Side-chain changes in a minibinder against 4-hydroxy-4-methyl-2-oxoglutarate aldolase

The target is 4-hydroxy-4-methyl-2-oxoglutarate aldolase, or possibly one domain of it, and the binder is an 85-residue miniprotein.

Target sequence: MSATVFATTDIADDYGDAVYVLAPKFHSFGGVTRFCGPVKTLLAFEDNTKVRAAVEGKGDGQVLVVNGGASKRCALFGGNLAKLAADNGWAGIIINGCVRDTAELAGEQVGIKALAVHPRKSQKRDLGIYDVPVKFAGVRIYPGDWIYADEDGIILSPVKLDL

Starting binder sequence: MIKEATVEYKGEKYEVFVDTDTSKIAINNDDDKDGPLAIVDIDDEVLKNPDSENVDWEFVSEIFGLSKEELIEIIKKAKEEIYSR

Computed backbone of the complex, before any changes:
Amino acid sequence: MSATVFATTDIADDYGDAVYVLAPKFHSFGGVTRFCGPVKTLLAFEDNTKVRAAVEGKGDGQVLVVNGGASKRCALFGGNLAKLAADNGWAGIIINGCVRDTAELAGEQVGIKALAVHPRKSQKRDLGIYDVPVKFAGVRIYPGDWIYADEDGIILSPVKLDL
Amino acid sequence: MIKEATVEYKGEKYEVFVDTDTSKIAINNDDDKDGPLAIVDIDDEVLKNPDSENVDWEFVSEIFGLSKEELIEIIKKAKEEIYSR
Repeated sequence: MSATVFATTDIADDYGDAVYVLAPKFHSFGGVTRFCGPVKTLLAFEDNTKVRAAVEGKGDGQVLVVNGGASKRCALFGGNLAKLAADNGWAGIIINGCVRDTAELAGEQVGIKALAVHPRKSQKRDLGIYDVPVKFAGVRIYPGDWIYADEDGIILSPVKLDL
Repeated sequence: MIKEATVEYKGEKYEVFVDTDTSKIAINNDDDKDGPLAIVDIDDEVLKNPDSENVDWEFVSEIFGLSKEELIEIIKKAKEEIYSR
């Protein structure tokens, strides 16, 4: 959704310690590899009810950041949800957890970063908490922080960068 | 409203988030590792009578490698810190 042209390498060079870099554990799956936006956070463990609810809503160029506890027992996100995210104007989704339907993900115009793939779906128990700080990949991410992501990594800034 | 505390227990740090509107509580290991995460529906009544069926304590205990009693102690410490401010 963002029209701003950037490279995470340039941001890292220009901003130094004013920005944070997520540990390099994530792989790209979406049809868009460069994306940025303000963060909406979600804690969701092996239950994607609230992941779906989020992407059913207006994205407004936000990046949904899901701490799934690094679970590798099921996927929190798949092709149907990627279509919803793209259709509803989300810039991207970053999942500390797994995704599935990777061929479908690659066809959607939305950024997607995740740890790995898993063919099993998650549960639907309406568990999860929006809008709390999430901690993973060596950083703490707050609602309203900014994410800048591309092929070389994911940068977190407490403010929108003037690029 | 979301309130947060960090609780140290047996040399490990745990982040505890309490949603005071819904009684949902999230527990996350607060080290730099990708540690376990559990989200449970616990109110004061469940904490007073933890044998309630509202929480799958066996599952949560396996995730953290802690007993139900140890997890409840962590939650109680977090709430004590939050409400003492």

The target's site spans strands and loops. It includes the hydrophobic residues L43, F45, L127, I129, V132 and P133, the basic K25, K50, R73, K135 and R140, and polar groups such as E46 and N67. All structures and outcomes here are computed, with each effect judged by comparing predicted interfaces, and none is measured. Each step applies one or more swaps to the parent, the best binder up to that point.

Step 1. F59Y leaves predicted binding unchanged. In the parent, F59 on the binder's second helix rests against target F45. Tyrosine keeps the ring and adds a hydroxyl, but the variant cannot be placed reliably, so what that hydroxyl does is unknown. The parent is retained.

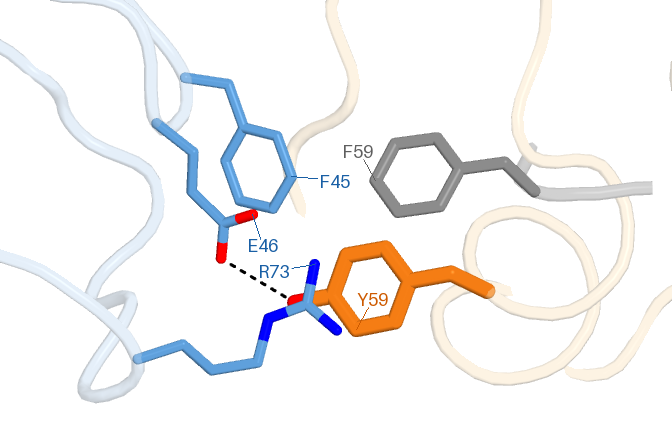
F59Y beside target F45, E46 and R73, with the old side chain gray, the new one orange and the target's residues blue. Each close-up shows one of several predicted models, with close polar atoms joined by dashes; only those that persist from model to model count as bonds in the text.

Step 2. I39W is predicted to impair binding and is dropped. I39, on the binder's fourth strand, lies against target L43, G128 and I129. The variant has no dependable pose, but a plausible inference is that the broad indole ring fits poorly where a compact, branched side chain sat.

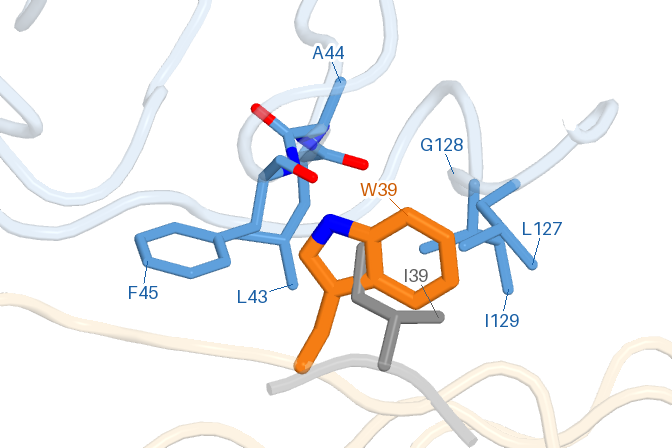
I39W among target L43, A44, F45, L127, G128 and I129.

Step 3. E4S is predicted to be harmless, though no gain, and the parent stays. E4 on the binder's first strand only grazes target P133. The serine variant's position is uncertain, but the outcome suggests that this glutamate contributes little.

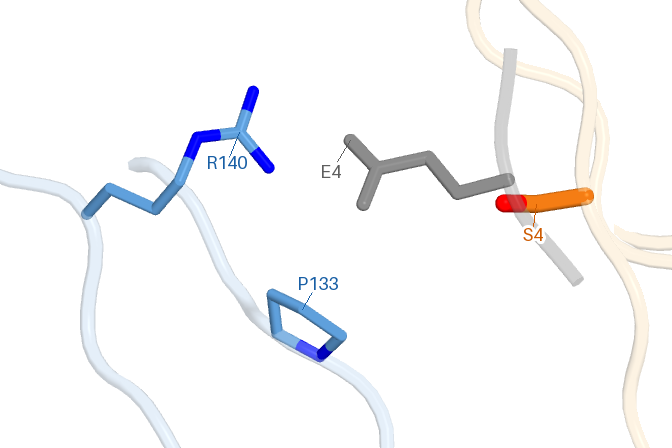
E4S with target P133 and R140.

Step 4. With D31S, predicted binding is again unchanged, and the swap is not kept. The binder's loop residue D31 just brushes target K135, and serine makes no lasting contact. An acid near a lysine appears to offer little unless the two actually pair.

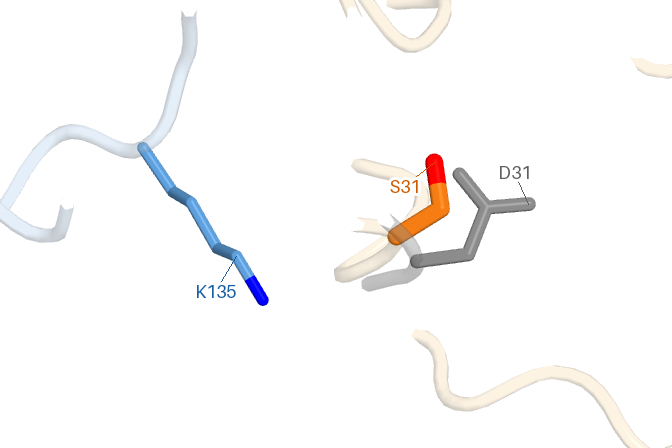
D31S near target K135.

Step 5. The F17L variant is expected to be a weaker binder and is set aside. From the binder's second strand, F17 covers target L43, V132 and P133. Leucine is also hydrophobic but is smaller and lacks a flat face, so it may cover this patch less well. No reliable pose is available to confirm this.

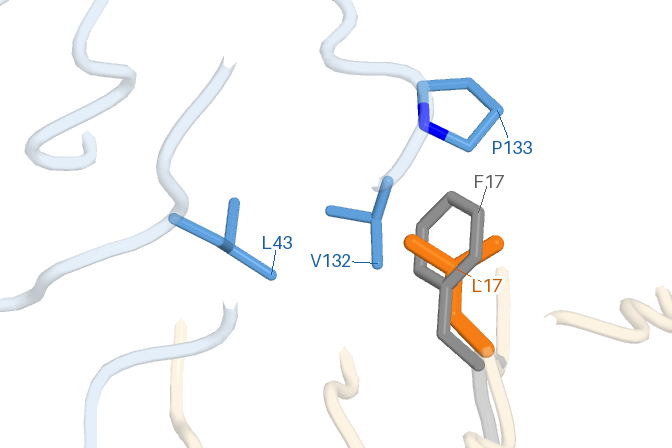
F17L against target L43, V132 and P133.

Step 6. A26L is predicted to destabilize the complex, so alanine stays. A26, on the binder's third strand, makes only glancing contact with target L43 and I129. Leucine might seem suited to these nonpolar neighbours, but there may be too little room for it. The variant's placement is unresolved.

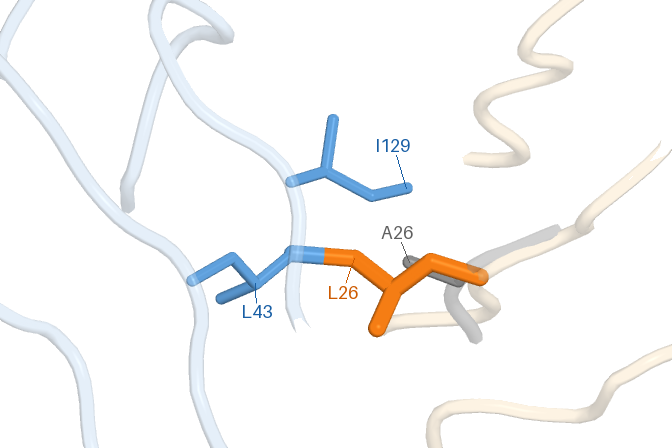
A26L beside target L43 and I129.

Step 7. With K33D+F59Y+F64M, predicted binding is greatly improved, and this design becomes the parent. In the binder's loop, K33 had no persistent contact, whereas D33 hydrogen-bonds to the backbone of target G138. Y59 exchanges the old contact with target F45 for a hydrogen bond to target E46 and packing against target R125. Position 64, on the second helix, makes no stable contact before or after. An acid plausibly suits this basic region better than lysine, but the gain belongs to the set, and F59Y alone made no difference in step 1.

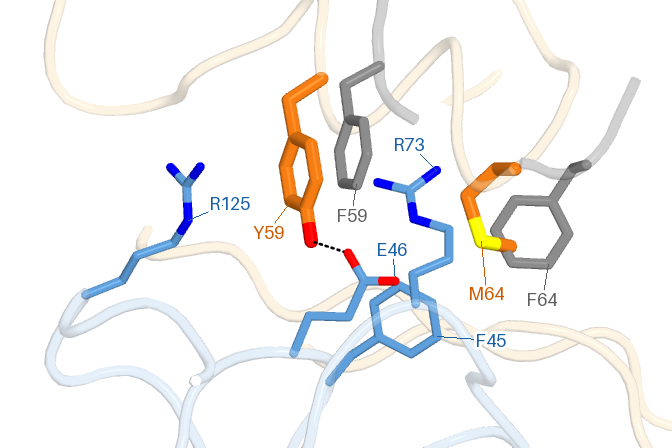
F59Y and F64M with target F45, E46, R73 and R125.

Step 8. D33K+I63E+I72E is predicted to be very harmful and is discarded. It removes the aspartate that bonded to target G138 and puts a charge at binder position 63, where isoleucine lay against target F45. I72, on the third helix, had no regular target contact, although a charge there could disturb the binder's own fold. With no trustworthy pose, these effects cannot be separated.

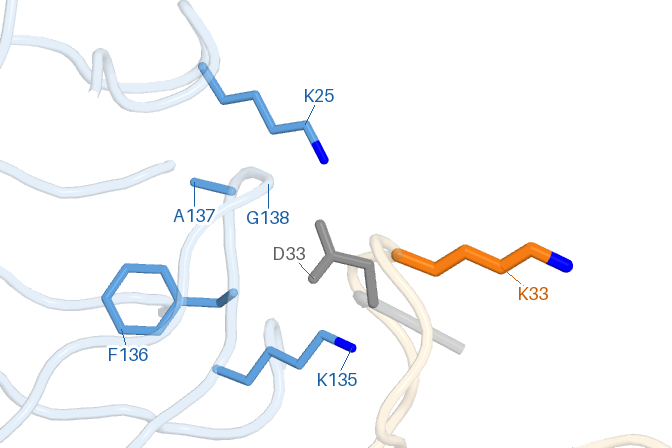
D33K with target K25, K135, F136, A137 and G138.

Step 9. E15Q+D33V+L37Y sharply reduces predicted binding, and the parent stands. On the second strand, neutral Q15 only skims target R140, with which E15 formed a salt bridge. V33 packs against target K135 and G138 and makes a backbone hydrogen bond with target F136. On the fourth strand, L37 touched target F45, N67 and G69, while Y37 meets target L43 and N67. Binder F17 also loses target L43. The new packing apparently fails to repay the lost charge pair and the displaced contacts.

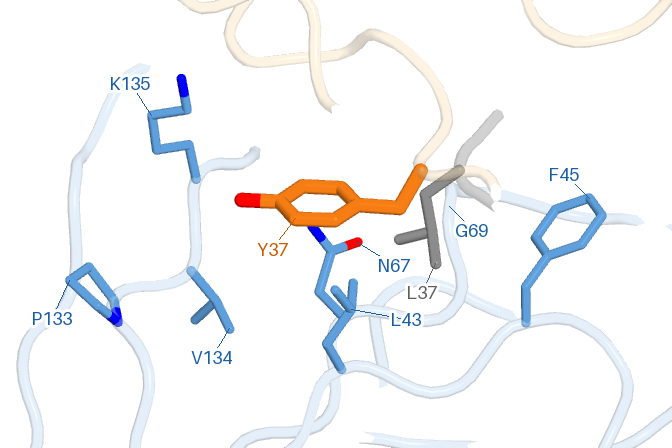
L37Y among target L43, F45, N67, G69, P133, V134 and K135.

Step 10. I39Y is expected to give a much weaker binder and is rejected. Tyrosine keeps isoleucine's contacts with target L127, G128 and I129 but loses target L43. Binder K24 comes away from target L127 and I129, although binder A26 now rests on the latter. Together with I39W, this suggests that a large aromatic ring at position 39 disturbs the fit of the binder's strands.

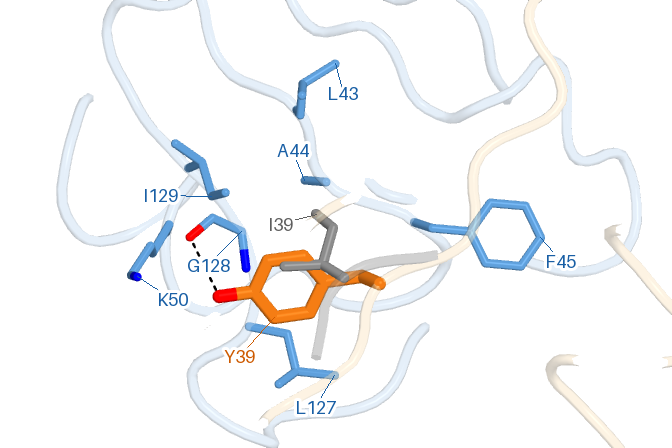
I39Y with target L43, A44, F45, K50, L127, G128 and I129.

Step 11. Predicted binding is reduced by I2T+A26Y+L37V, which is not carried forward. Position 2, on the first strand, shifts from target V132 to I129. Y26 packs against target G128 and I129 and hydrogen-bonds to the G128 backbone, while V37 touches target L43 and F45 but no longer reaches N67 or G69. The salt bridge to target K135 passes from binder D30 to D33, and binder K24 leaves both target I129 and the like-charged target K50. Several of these changes look favorable, so the contacts do not clearly explain the loss.

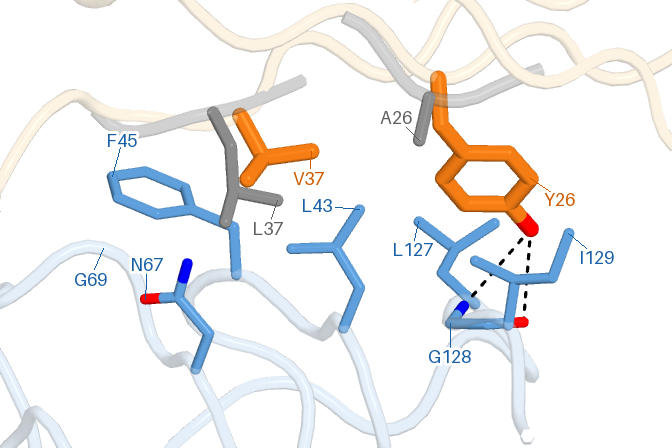
L37V and A26Y with target L43, F45, N67, G69, L127, G128 and I129.

Step 12. E15V+D30K+D34S is predicted to impair binding, and the parent is kept. Binder E15 and the loop residues D30 and D34 had paired with target R140, K135 and K25, respectively. V15 and K30 make no lasting contact, S34 lies against target F136, and binder L37 loses target N67. Stripping acids from a surface that faces basic residues is a likely cause, though no single swap can be blamed.

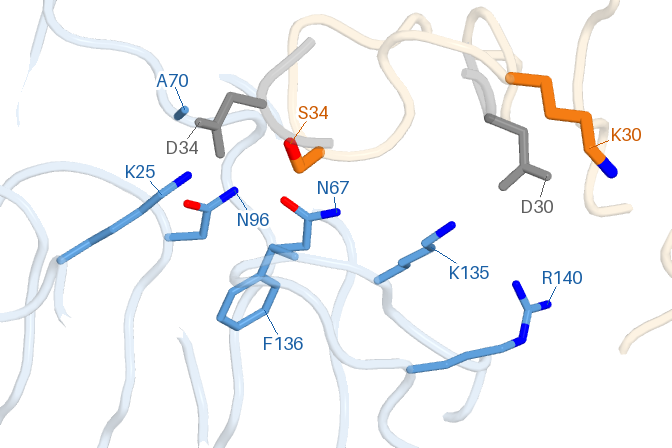
D34S and D30K with target K25, N67, A70, N96, K135, F136 and R140.

Step 13. D30L is predicted to stabilize the complex and gives the new parent. Leucine keeps the backbone hydrogen bond to target K135 and replaces the salt bridge with packing against that lysine. Binder D33 takes over the salt bridge, giving up its hydrogen bond to target G138. Binder I2 gains target I129 and binder K24 bonds to the target G128 backbone, while binder L37 and I39 lose target F45 and I129, respectively. Lysine has a hydrocarbon stem and a charged tip, and the gain may come from giving each a suitable partner.

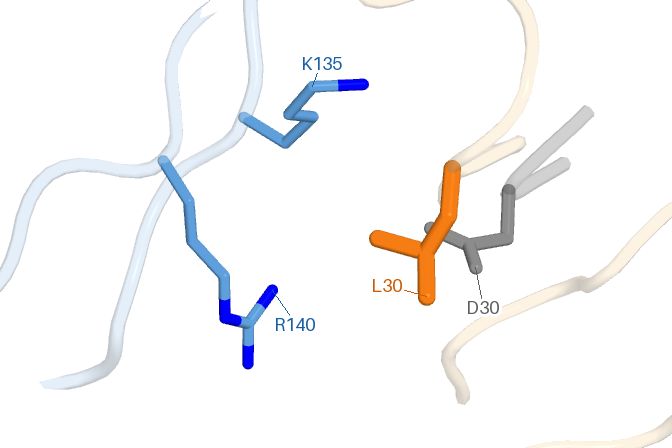
D30L with target K135 and R140.

Step 14. L30D+D33K+V46N is predicted to weaken binding severely and is abandoned. D30 regains its salt bridge to target K135, but K33 loses the aspartate's contacts with target K135, A137 and G138. Position 46, on the binder's first helix, has no consistent contact in either form. Binder D34 and G35 lose their backbone hydrogen bonds to target N96 and N67. The loop seems to become unseated, and a new salt bridge from binder E4 to target R140 does not compensate.

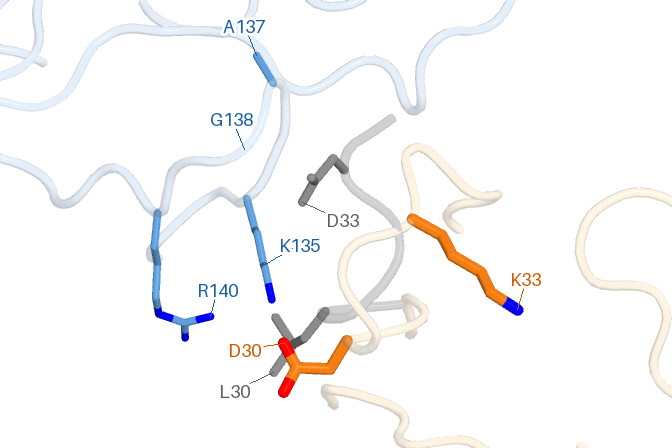
D33K and L30D with target K135, A137, G138 and R140.

Step 15. E15K+A26D+D56Y is expected to be a far weaker binder, so the parent remains. The swaps remove the acids that paired with target R140 (binder E15) and target R73 (binder D56, in a loop). They also put a charge at position 26, beside the nonpolar target L43 and I129. Charge repulsion and the cost of burying an acid are both plausible, but the variant has no reliable pose to show either.

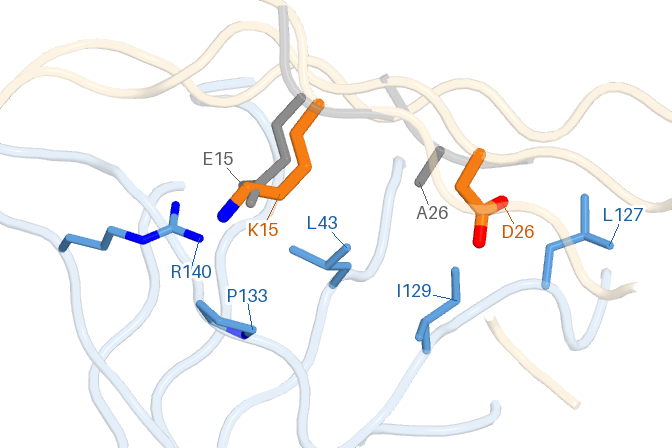
A26D and E15K, with the variant laid onto the earlier design's pose, near target L43, L127, I129, P133 and R140.

Step 16. N28Y+D34G+Y59F is predicted to destabilize the complex markedly and is not adopted. On the third strand, Y28 packs against target K135 and bonds to its backbone, where N28 made only slight contact. Binder L30 and D33 meanwhile lose their packing and salt bridge with that lysine. G34 makes backbone bonds to target N67 and K135, and the pairing with target K25 passes to binder D33. F59 retains only target F45, without the tyrosine's hydrogen bonds to target E46 and S71 or its packing on target R73. Either the rearranged loop or the missing hydroxyl could contribute.

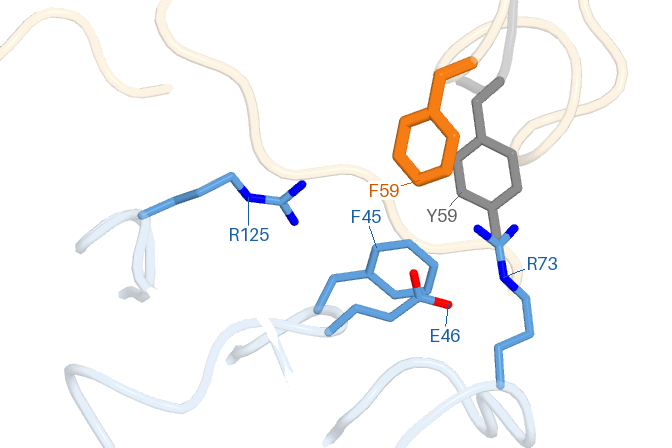
Y59F with target F45, E46, R73 and R125, the old binder laid onto the new pose.

Step 17. G35V greatly reduces predicted binding, so glycine is retained. In the binder's loop, G35 makes a backbone hydrogen bond to target N67, whereas valine only grazes target G69. The backbone bond from binder L30 to target K135 and the bond from binder K24 to target G128 also go, despite new contacts such as binder P36 on target F45. Glycine probably permits a loop shape or a close approach that branched valine cannot.

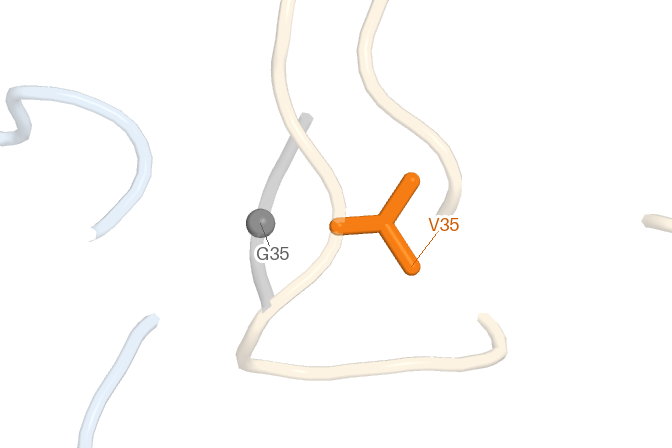
G35V, with the old binder laid onto the new pose and no target residue close enough to be drawn.

Step 18. D34Y is predicted to be harmful and is not kept. Tyrosine preserves the backbone hydrogen bond to target N96 but merely packs against target K25, where aspartate formed a salt bridge. Binder D41 also loses target L127. Unlike at position 30, no other acid is seen to take over the charge pair, which may explain the different outcome.

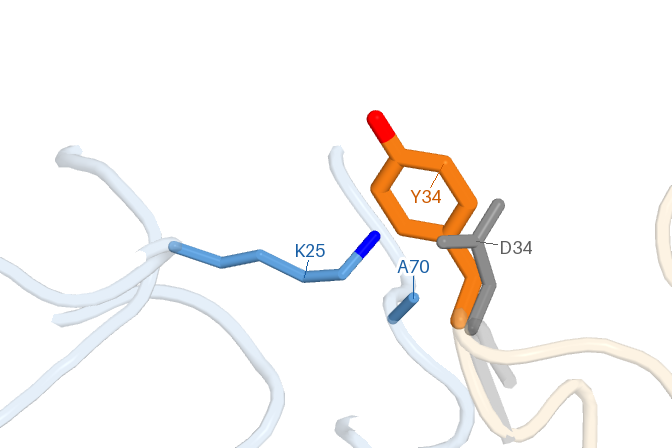
D34Y beside target K25 and A70.

The best design overall comes from step 13 and carries D30L+K33D+F59Y+F64M. It is expected to be a much stronger binder than the starting design, and its interface is modelled with confidence.

Final binder sequence: MIKEATVEYKGEKYEVFVDTDTSKIAINNLDDDDGPLAIVDIDDEVLKNPDSENVDWEYVSEIMGLSKEELIEIIKKAKEEIYSR

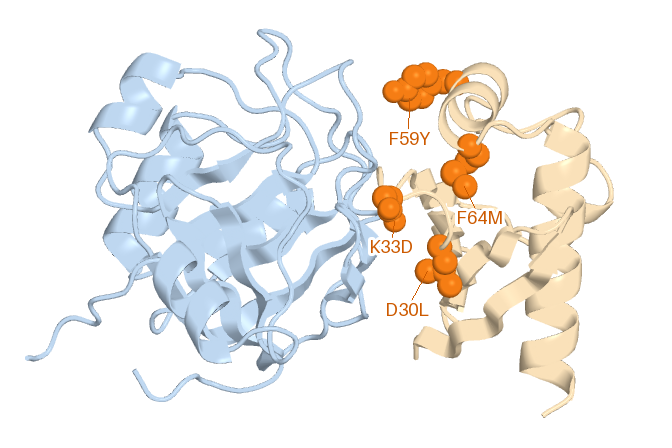
The whole final complex, with the target pale blue, the binder pale orange and the side chains that differ from the start as orange spheres.

The predictions favor a binder that covers the target's hydrophobic patch with closely fitted side chains. Binder F17 supplies an aromatic ring over target L43, V132 and P133, while aliphatic L37, I39 and I63 cover target L43 and F45 between them. Binder Y59 adds a ring on target F45 and hydrogen bonds to target E46 and S71, although its benefit is never isolated. Position 26 fares best as alanine.

Around this patch, the predictions favor acids at binder positions 15, 33, 34 and 56, facing target R140, K135, K25 and R73. Only D34 is tested by a single swap, so the case for the others rests on contacts and combined changes. With D33 pairing with target K135, position 30 does better as leucine, and glycine at 35 supports the loop's backbone bonding. The changes to avoid are large aromatics at 39, leucine in place of F17 or A26, valine at 35, and swaps that leave the target's basic residues without an acidic partner.